Designing a minibinder against acyl carrier protein

One serine distinguishes this site on acyl carrier protein: it is the attachment point for the phosphopantetheine arm that carries growing acyl chains. Beside it lies a mostly helical surface of hydrophobic side chains edged by acidic ones.

Target: MFAIFSTFYKLTVSAGIGDFYRKEKNMSTIEERVKKIIVEQLGVKEDEVKNESSFVEDLGADSLDTVELVMALEEEFDTEIPDEEAEKITTVQSAIDYITANQ

Starting binder: QPPPPRVIVRRLSRNEWRVAYIAISRGRVRIRYYRVSEGRAERLVRLFLRFDPYLSEEQVRFINQ

Folding the sequences together gives this model.
Amino acid sequence: MFAIFSTFYKLTVSAGIGDFYRKEKNMSTIEERVKKIIVEQLGVKEDEVKNESSFVEDLGADSLDTVELVMALEEEFDTEIPDEEAEKITTVQSAIDYITANQ
Amino acid sequence: QPPPPRVIVRRLSRNEWRVAYIAISRGRVRIRYYRVSEGRAERLVRLFLRFDPYLSEEQVRFINQ
Repeated sequence: MFAIFSTFYKLTVSAGIGDFYRKEKNMSTIEERVKKIIVEQLGVKEDEVKNESSFVEDLGADSLDTVELVMALEEEFDTEIPDEEAEKITTVQSAIDYITANQ
Repeated sequence: QPPPPRVIVRRLSRNEWRVAYIAISRGRVRIRYYRVSEGRAERLVRLFLRFDPYLSEEQVRFINQ
């Protein structure tokens, strides 16, 4: 109930309900899917995952975790991340940005 | 003397491959197993070689029956 109400309240404050639905759904879908993968692969809690979080420094990922995270992202979004780009995916936001730019 | 293998890739069936990886994770030696398609097995091997600074190509072994 409250989660649905909070979403409705947020929408009614914004201009253009239809456009707001589309924009927020697209952003939340990619961001939500990326964060779900991170939670599953690193075994962290969802509320510990912030967009600025570093996988290694903040979320405790090691090299094995990083490889498995890259593989999981590629599978979820049906893409292959070039090796040089995979090295740059060091934070939650960088993963979201890469996927958004390459969809 | 060749170093002992740390990545072993074996075909299980027409469409299924097993990658065994001897990882050093969280200060311990761990063995991880992946059952994947051929393309995904090749991808795993490339990523392990890229992200594990102590893994060399000589430590990757492909076992064809």

The serine is S63. Below, residues numbered 62 and above are the target's, and lower numbers are the binder's. All structures and outcomes come from a computer model, with nothing measured at the bench. Each variant is compared with the parent, the best design so far.

1. L47, on the binder's helix, rests against the target's V67, V70 and M71. True or false: L47->G costs binding. Prediction: true, and heavily. The model finds no convincing way to dock the variant. Glycine probably leaves the hydrophobic patch uncovered and may loosen the helix too.

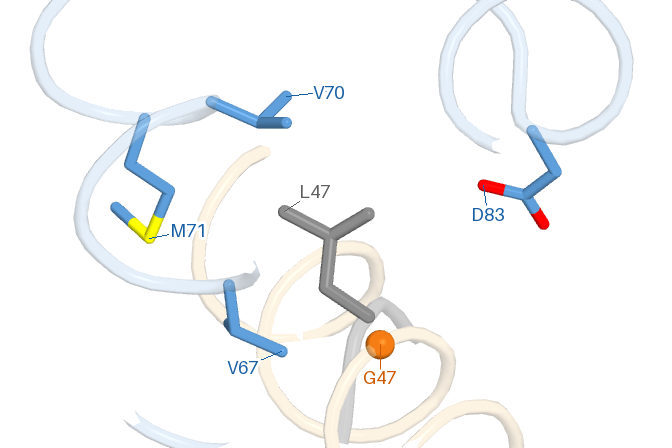
L47->G near V67, V70, M71 and D83, with the old side chain gray, the new one orange and target residues blue. Only one of the repeated predictions is pictured each time, with dashes for its possible hydrogen bonds; a bond that most other predictions lack is treated as absent in the text.

2. Next along the helix, F48 lies against V67. Gain, loss or no change from F48->L? Prediction: loss. Leucine still reaches V67, and R30 picks up a salt bridge to D62, but S25 and R26 lose their hydrogen bonds to D62, and S25 leaves L64. The smaller side chain may seat the binder differently.

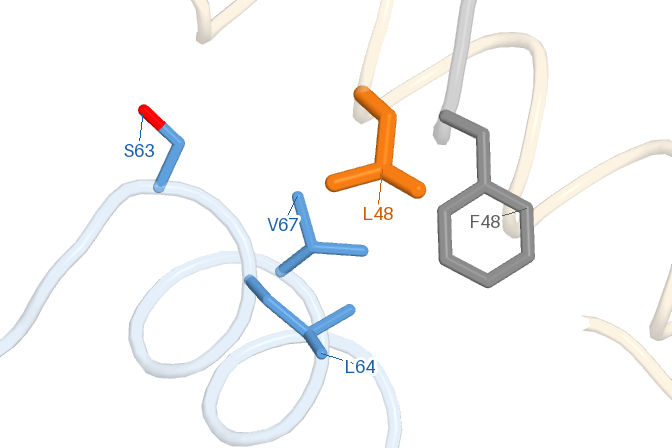
F48->L with the target's S63, L64 and V67.

3. A23, on the binder's second strand, only grazes L64. Is binding lower or higher after A23->S? Prediction: much lower. Serine makes no lasting contact. F48 reaches L64, but S25 slips off it, and the hydrogen bonds from S25 and R26 to D62 disappear. A hydroxyl is probably unwelcome so near the leucine.

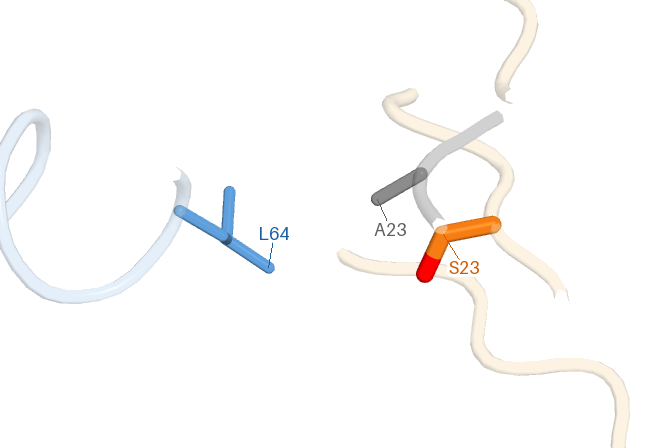
A23->S beside the target's L64.

4. The helix residue L44 sits against M71. True or false: L44->M weakens binding. Prediction: true, by a wide margin. Methionine keeps that contact, while farther away S25 loses L64 and R26 loses D62 and D65. Branched leucine may brace the binder better, though the local contacts do not explain the drop.

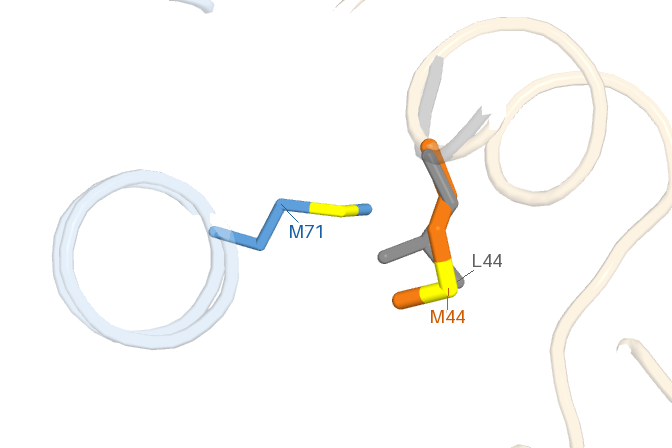
L44->M near M71, with the old binder laid onto the new pose.

5. R32, on the third strand, leans on L64 and forms a salt bridge with E68. Gain, loss or no change from R32->K? Prediction: gain, and this variant becomes the parent. Lysine keeps both interactions, so the contacts offer no explanation. Its slimmer tip may simply fit better.

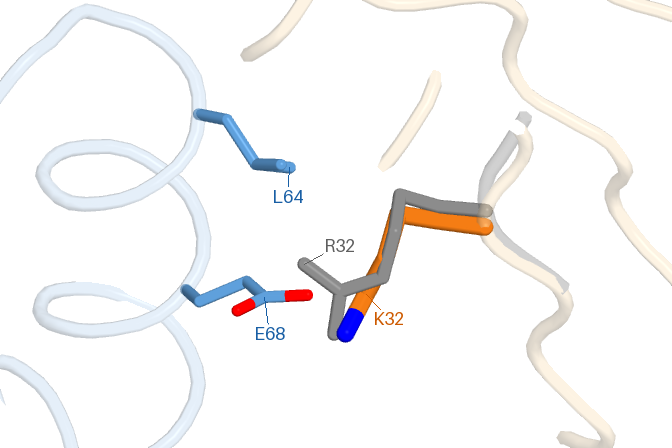
R32->K with the target's L64 and E68.

6. L47 still covers V67, V70 and M71. Is binding lower or higher after L47->Q? Prediction: far lower. Glutamine holds only V67. Y34 gains M71, but R43 loses both M71 and its salt bridge to D83. A flexible amide seems a poor cover for this greasy surface.

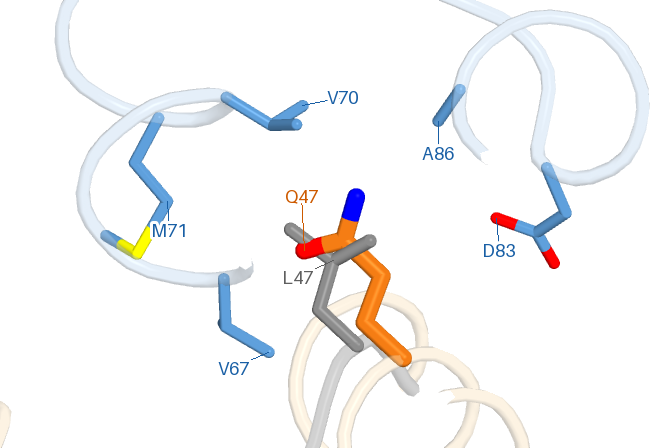
L47->Q facing V67, V70, M71, D83 and A86.

7. In the K32 parent, F48 also meets V67. True or false: F48->L gives up binding here. Prediction: true, a great deal of it. Leucine touches V67, yet the backbone hydrogen bond from R26 to D62 again goes. Touching the same residue apparently does not replace the ring's bulk.

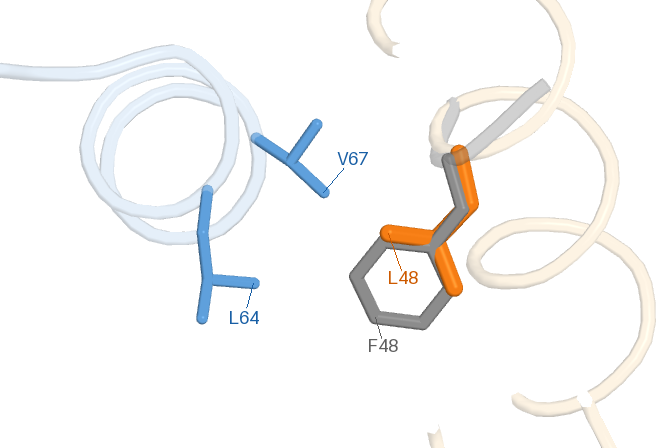
F48->L beside the target's L64 and V67.

8. A23 remains at the very edge of L64 in this parent. Gain, loss or no change from A23->S? Prediction: a large loss. Serine has no stable partner, F48 again reaches L64, S25 and R26 release D62, and R26 also releases D65. This small polar change seems to disturb the neighbouring loop's grip.

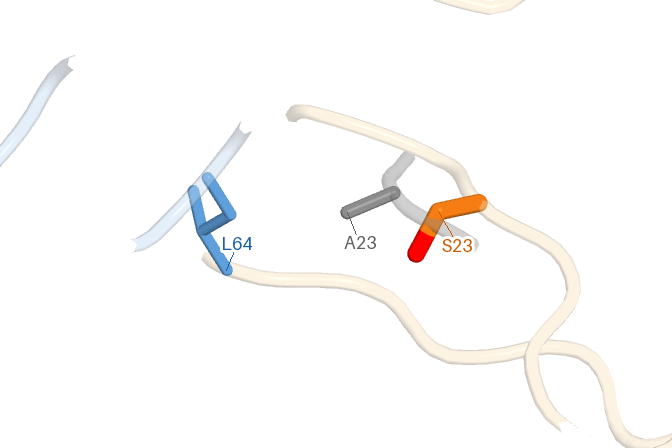
A23->S next to the target's L64.

9. F51, on the helix, nestles against T66, V67, A86 and E87, and its backbone hydrogen-bonds to S63. Is binding lower or higher after F51->H? Prediction: much lower. Histidine keeps only T66 and V67, while R26 trades its backbone bond to D62 for a salt bridge. The smaller, more polar ring probably cannot span the site.

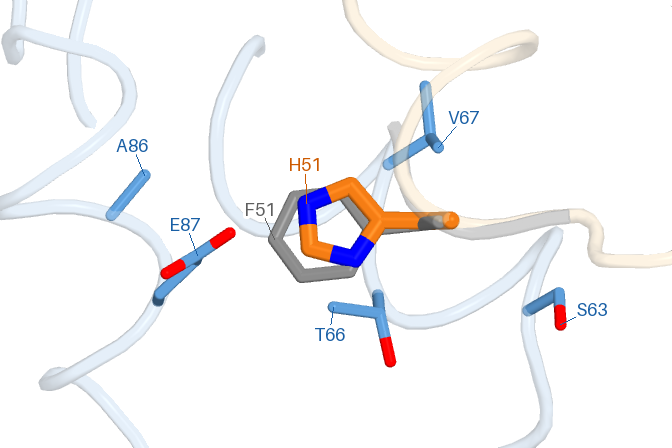
F51->H among S63, T66, V67, A86 and E87.

10. Take F51 again, stretching from S63 across to A86 and E87. True or false: F51->Q sacrifices binding. Prediction: true, and severely. Glutamine keeps the S63 bond but packs only on V67. R30 gains D62 and D65, and F48 gains L64, while R26 loses its bond to D62, R40 its bond to M71, and R43 its packing on M71. New salt bridges seem unable to replace a large nonpolar ring.

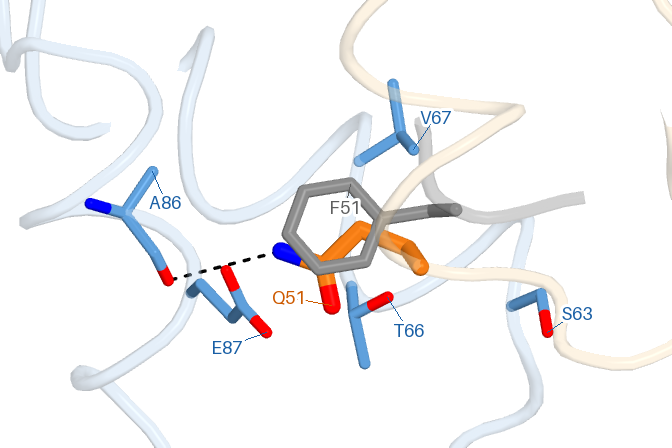
F51->Q facing S63, T66, V67, A86 and E87.

11. Return to L47 and its partners V67, V70 and M71. Gain, loss or no change from L47->Y? Prediction: gain, so the parent now carries K32 and Y47. Tyrosine keeps those partners, extends to E74, D83 and A86, and hydrogen-bonds to E74 and the backbone of I81. R43 gives up M71, I81 and D83, while Y34 gains M71 and R46 and R50 make new contacts with D83. Unlike glycine or glutamine, tyrosine can cover the hydrophobic patch and reach polar groups beyond it, which likely explains the benefit.

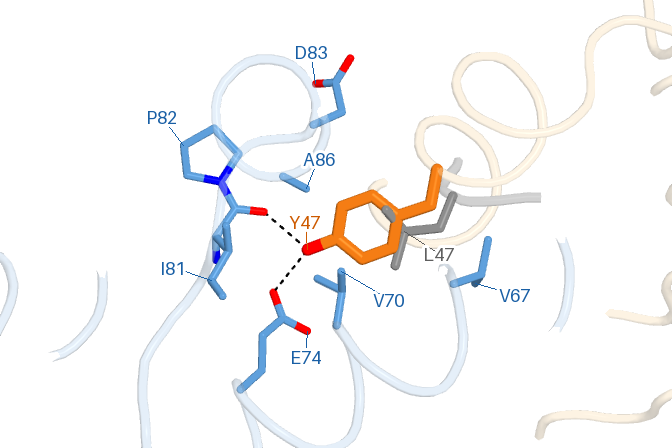
L47->Y with V67, V70, E74, I81, P82, D83 and A86.

12. F48, now beside a tyrosine, still rests on V67. Is binding lower or higher after F48->L? Prediction: far lower. No reliable bound arrangement emerges. Since leucine falls short in every parent tested, the phenylalanine may support the binder's own shape as well as the interface.

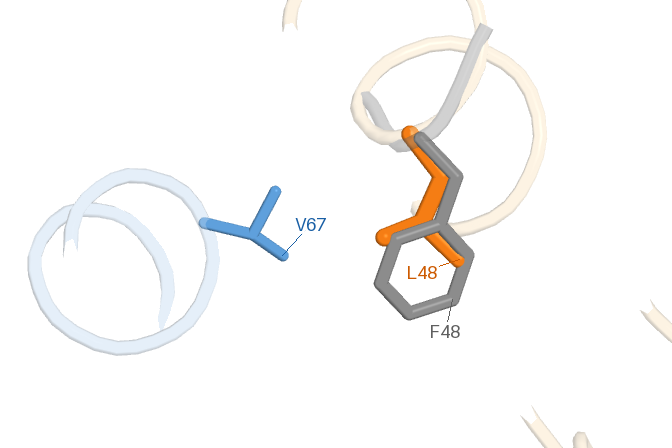
F48->L near V67, with the variant laid onto the earlier design's pose.

13. K32 touches L64 and pairs with E68. True or false: going back with K32->R costs binding. Prediction: true. Arginine has the same partners, and F48 gains L64 and F51 gains V70. However, S25 leaves L64, and hydrogen bonds are lost between R26 and D62 and between R50 and D83. The broader tip may nudge the whole interface.

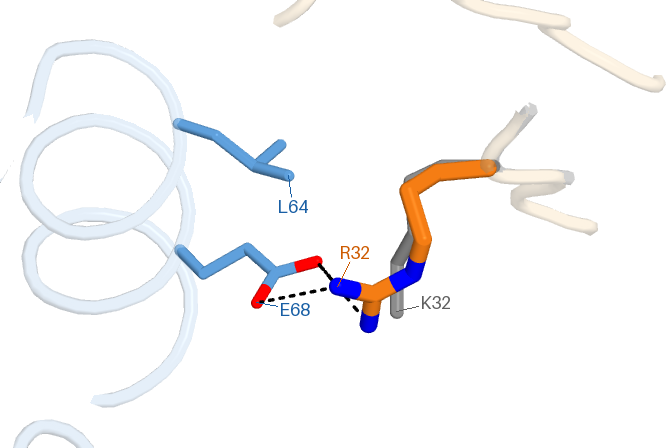
K32->R with the target's L64 and E68.

14. R40, on the helix, lies along M71 and hydrogen-bonds to its backbone. Gain, loss or no change from R40->T? Prediction: loss. Threonine makes no persistent contact, and R50 loses its hydrogen bond to D83's backbone. The short side chain probably cannot reach the target.

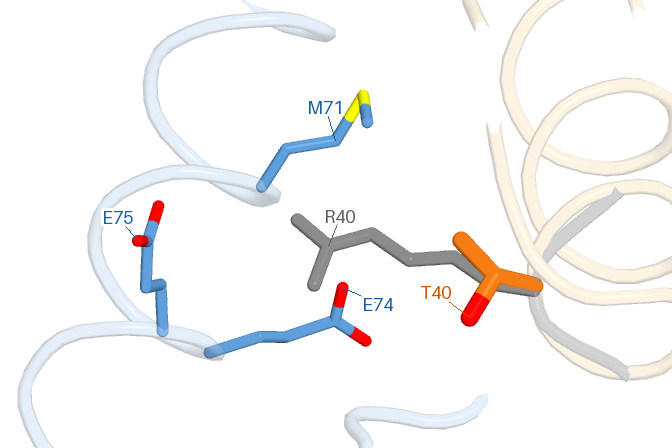
R40->T near the target's M71, E74 and E75.

15. In the current parent, A23 sits directly against L64. Is binding lower or higher after A23->S? Prediction: much lower, with no dependable docking found. As in the earlier parents, the likely trouble is a hydroxyl where a methyl group suits the surroundings.

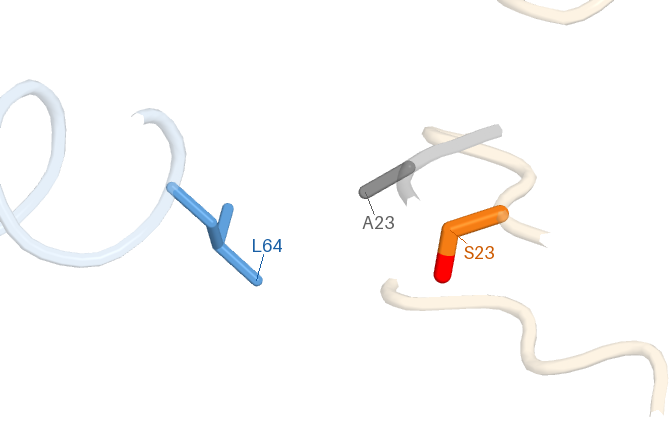
A23->S alongside the target's L64.

16. R50, on the helix, runs along D83, E84 and E87, forming salt bridges with D83 and E87 and a hydrogen bond to D83's backbone. True or false: R50->I reduces binding. Prediction: true. Isoleucine still touches D83 and E87 but makes no polar bonds. F51 gains V70, while Y34 loses M71 and Y47 its packing on D83. This acidic edge appears to prefer a positive charge.

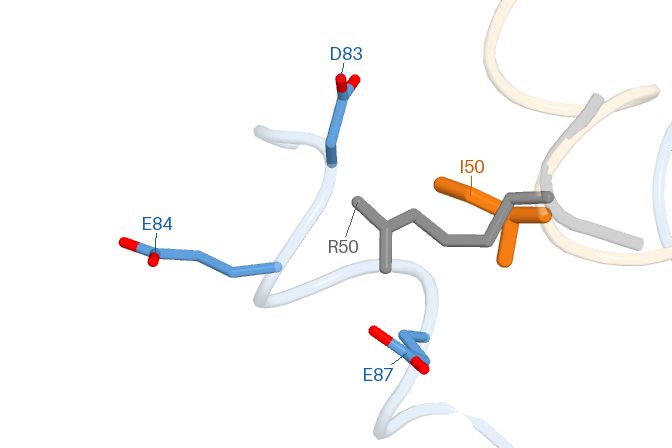
R50->I facing the target's D83, E84 and E87.

17. R26, in a binder loop, hydrogen-bonds to D62 through its backbone and forms a salt bridge with D65. Gain, loss or no change from R26->Y? Prediction: a large loss. Tyrosine settles on nothing in the target. F48 gains L64, but S25 leaves it, and R50 loses its backbone bond with D83. Without the charge, the loop probably loses its anchor.

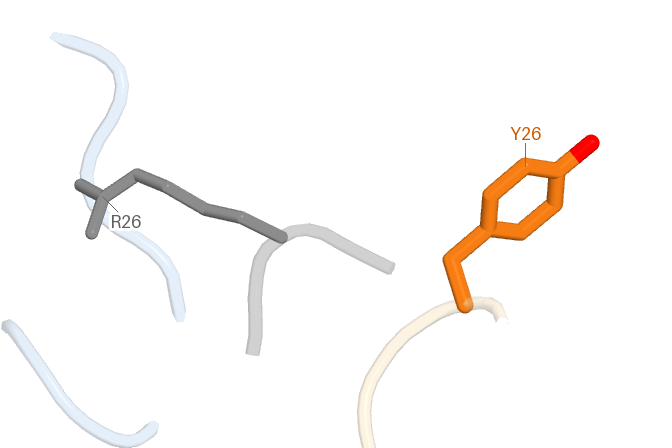
R26->Y, with the old binder laid onto the new pose and no target residue close enough to draw.

The best design carries R32->K and L47->Y. It is predicted to bind far better than the start, and its modelled interface is confident.

Final binder: QPPPPRVIVRRLSRNEWRVAYIAISRGRVRIKYYRVSEGRAERLVRYFLRFDPYLSEEQVRFINQ

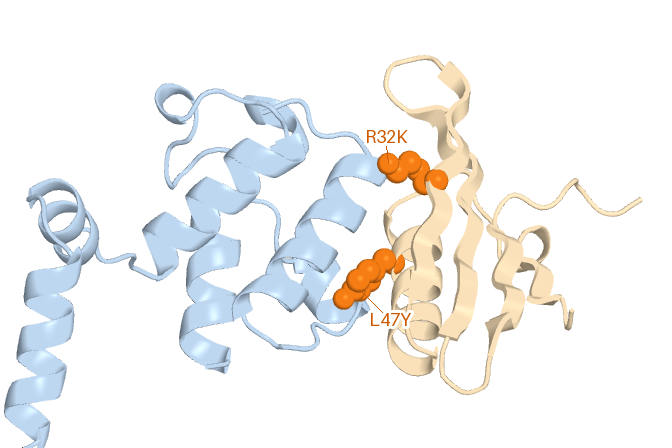
The whole final complex, with the target pale blue, the binder pale orange and the changed side chains as orange spheres.

What does this target want? The predictions favor a hydrophobic, largely aromatic centre: Y47 covering V67, V70 and M71 while bonding to E74 and I81, F48 on V67, and F51 reaching from T66 to A86. They also favor leucine at binder position 44 against M71, and alanine at 23 beside L64.

Around that centre, they favor long, positive side chains: R26 at D62 and D65, lysine rather than arginine at 32 by E68, R40 along M71, and R50 at D83 and E87. They argue against smaller side chains at the aromatic positions, a hydroxyl at 23, and removing those outer charges. Even conservative substitutions deserve caution, since many predicted losses coincide with the binder's loop letting go of D62.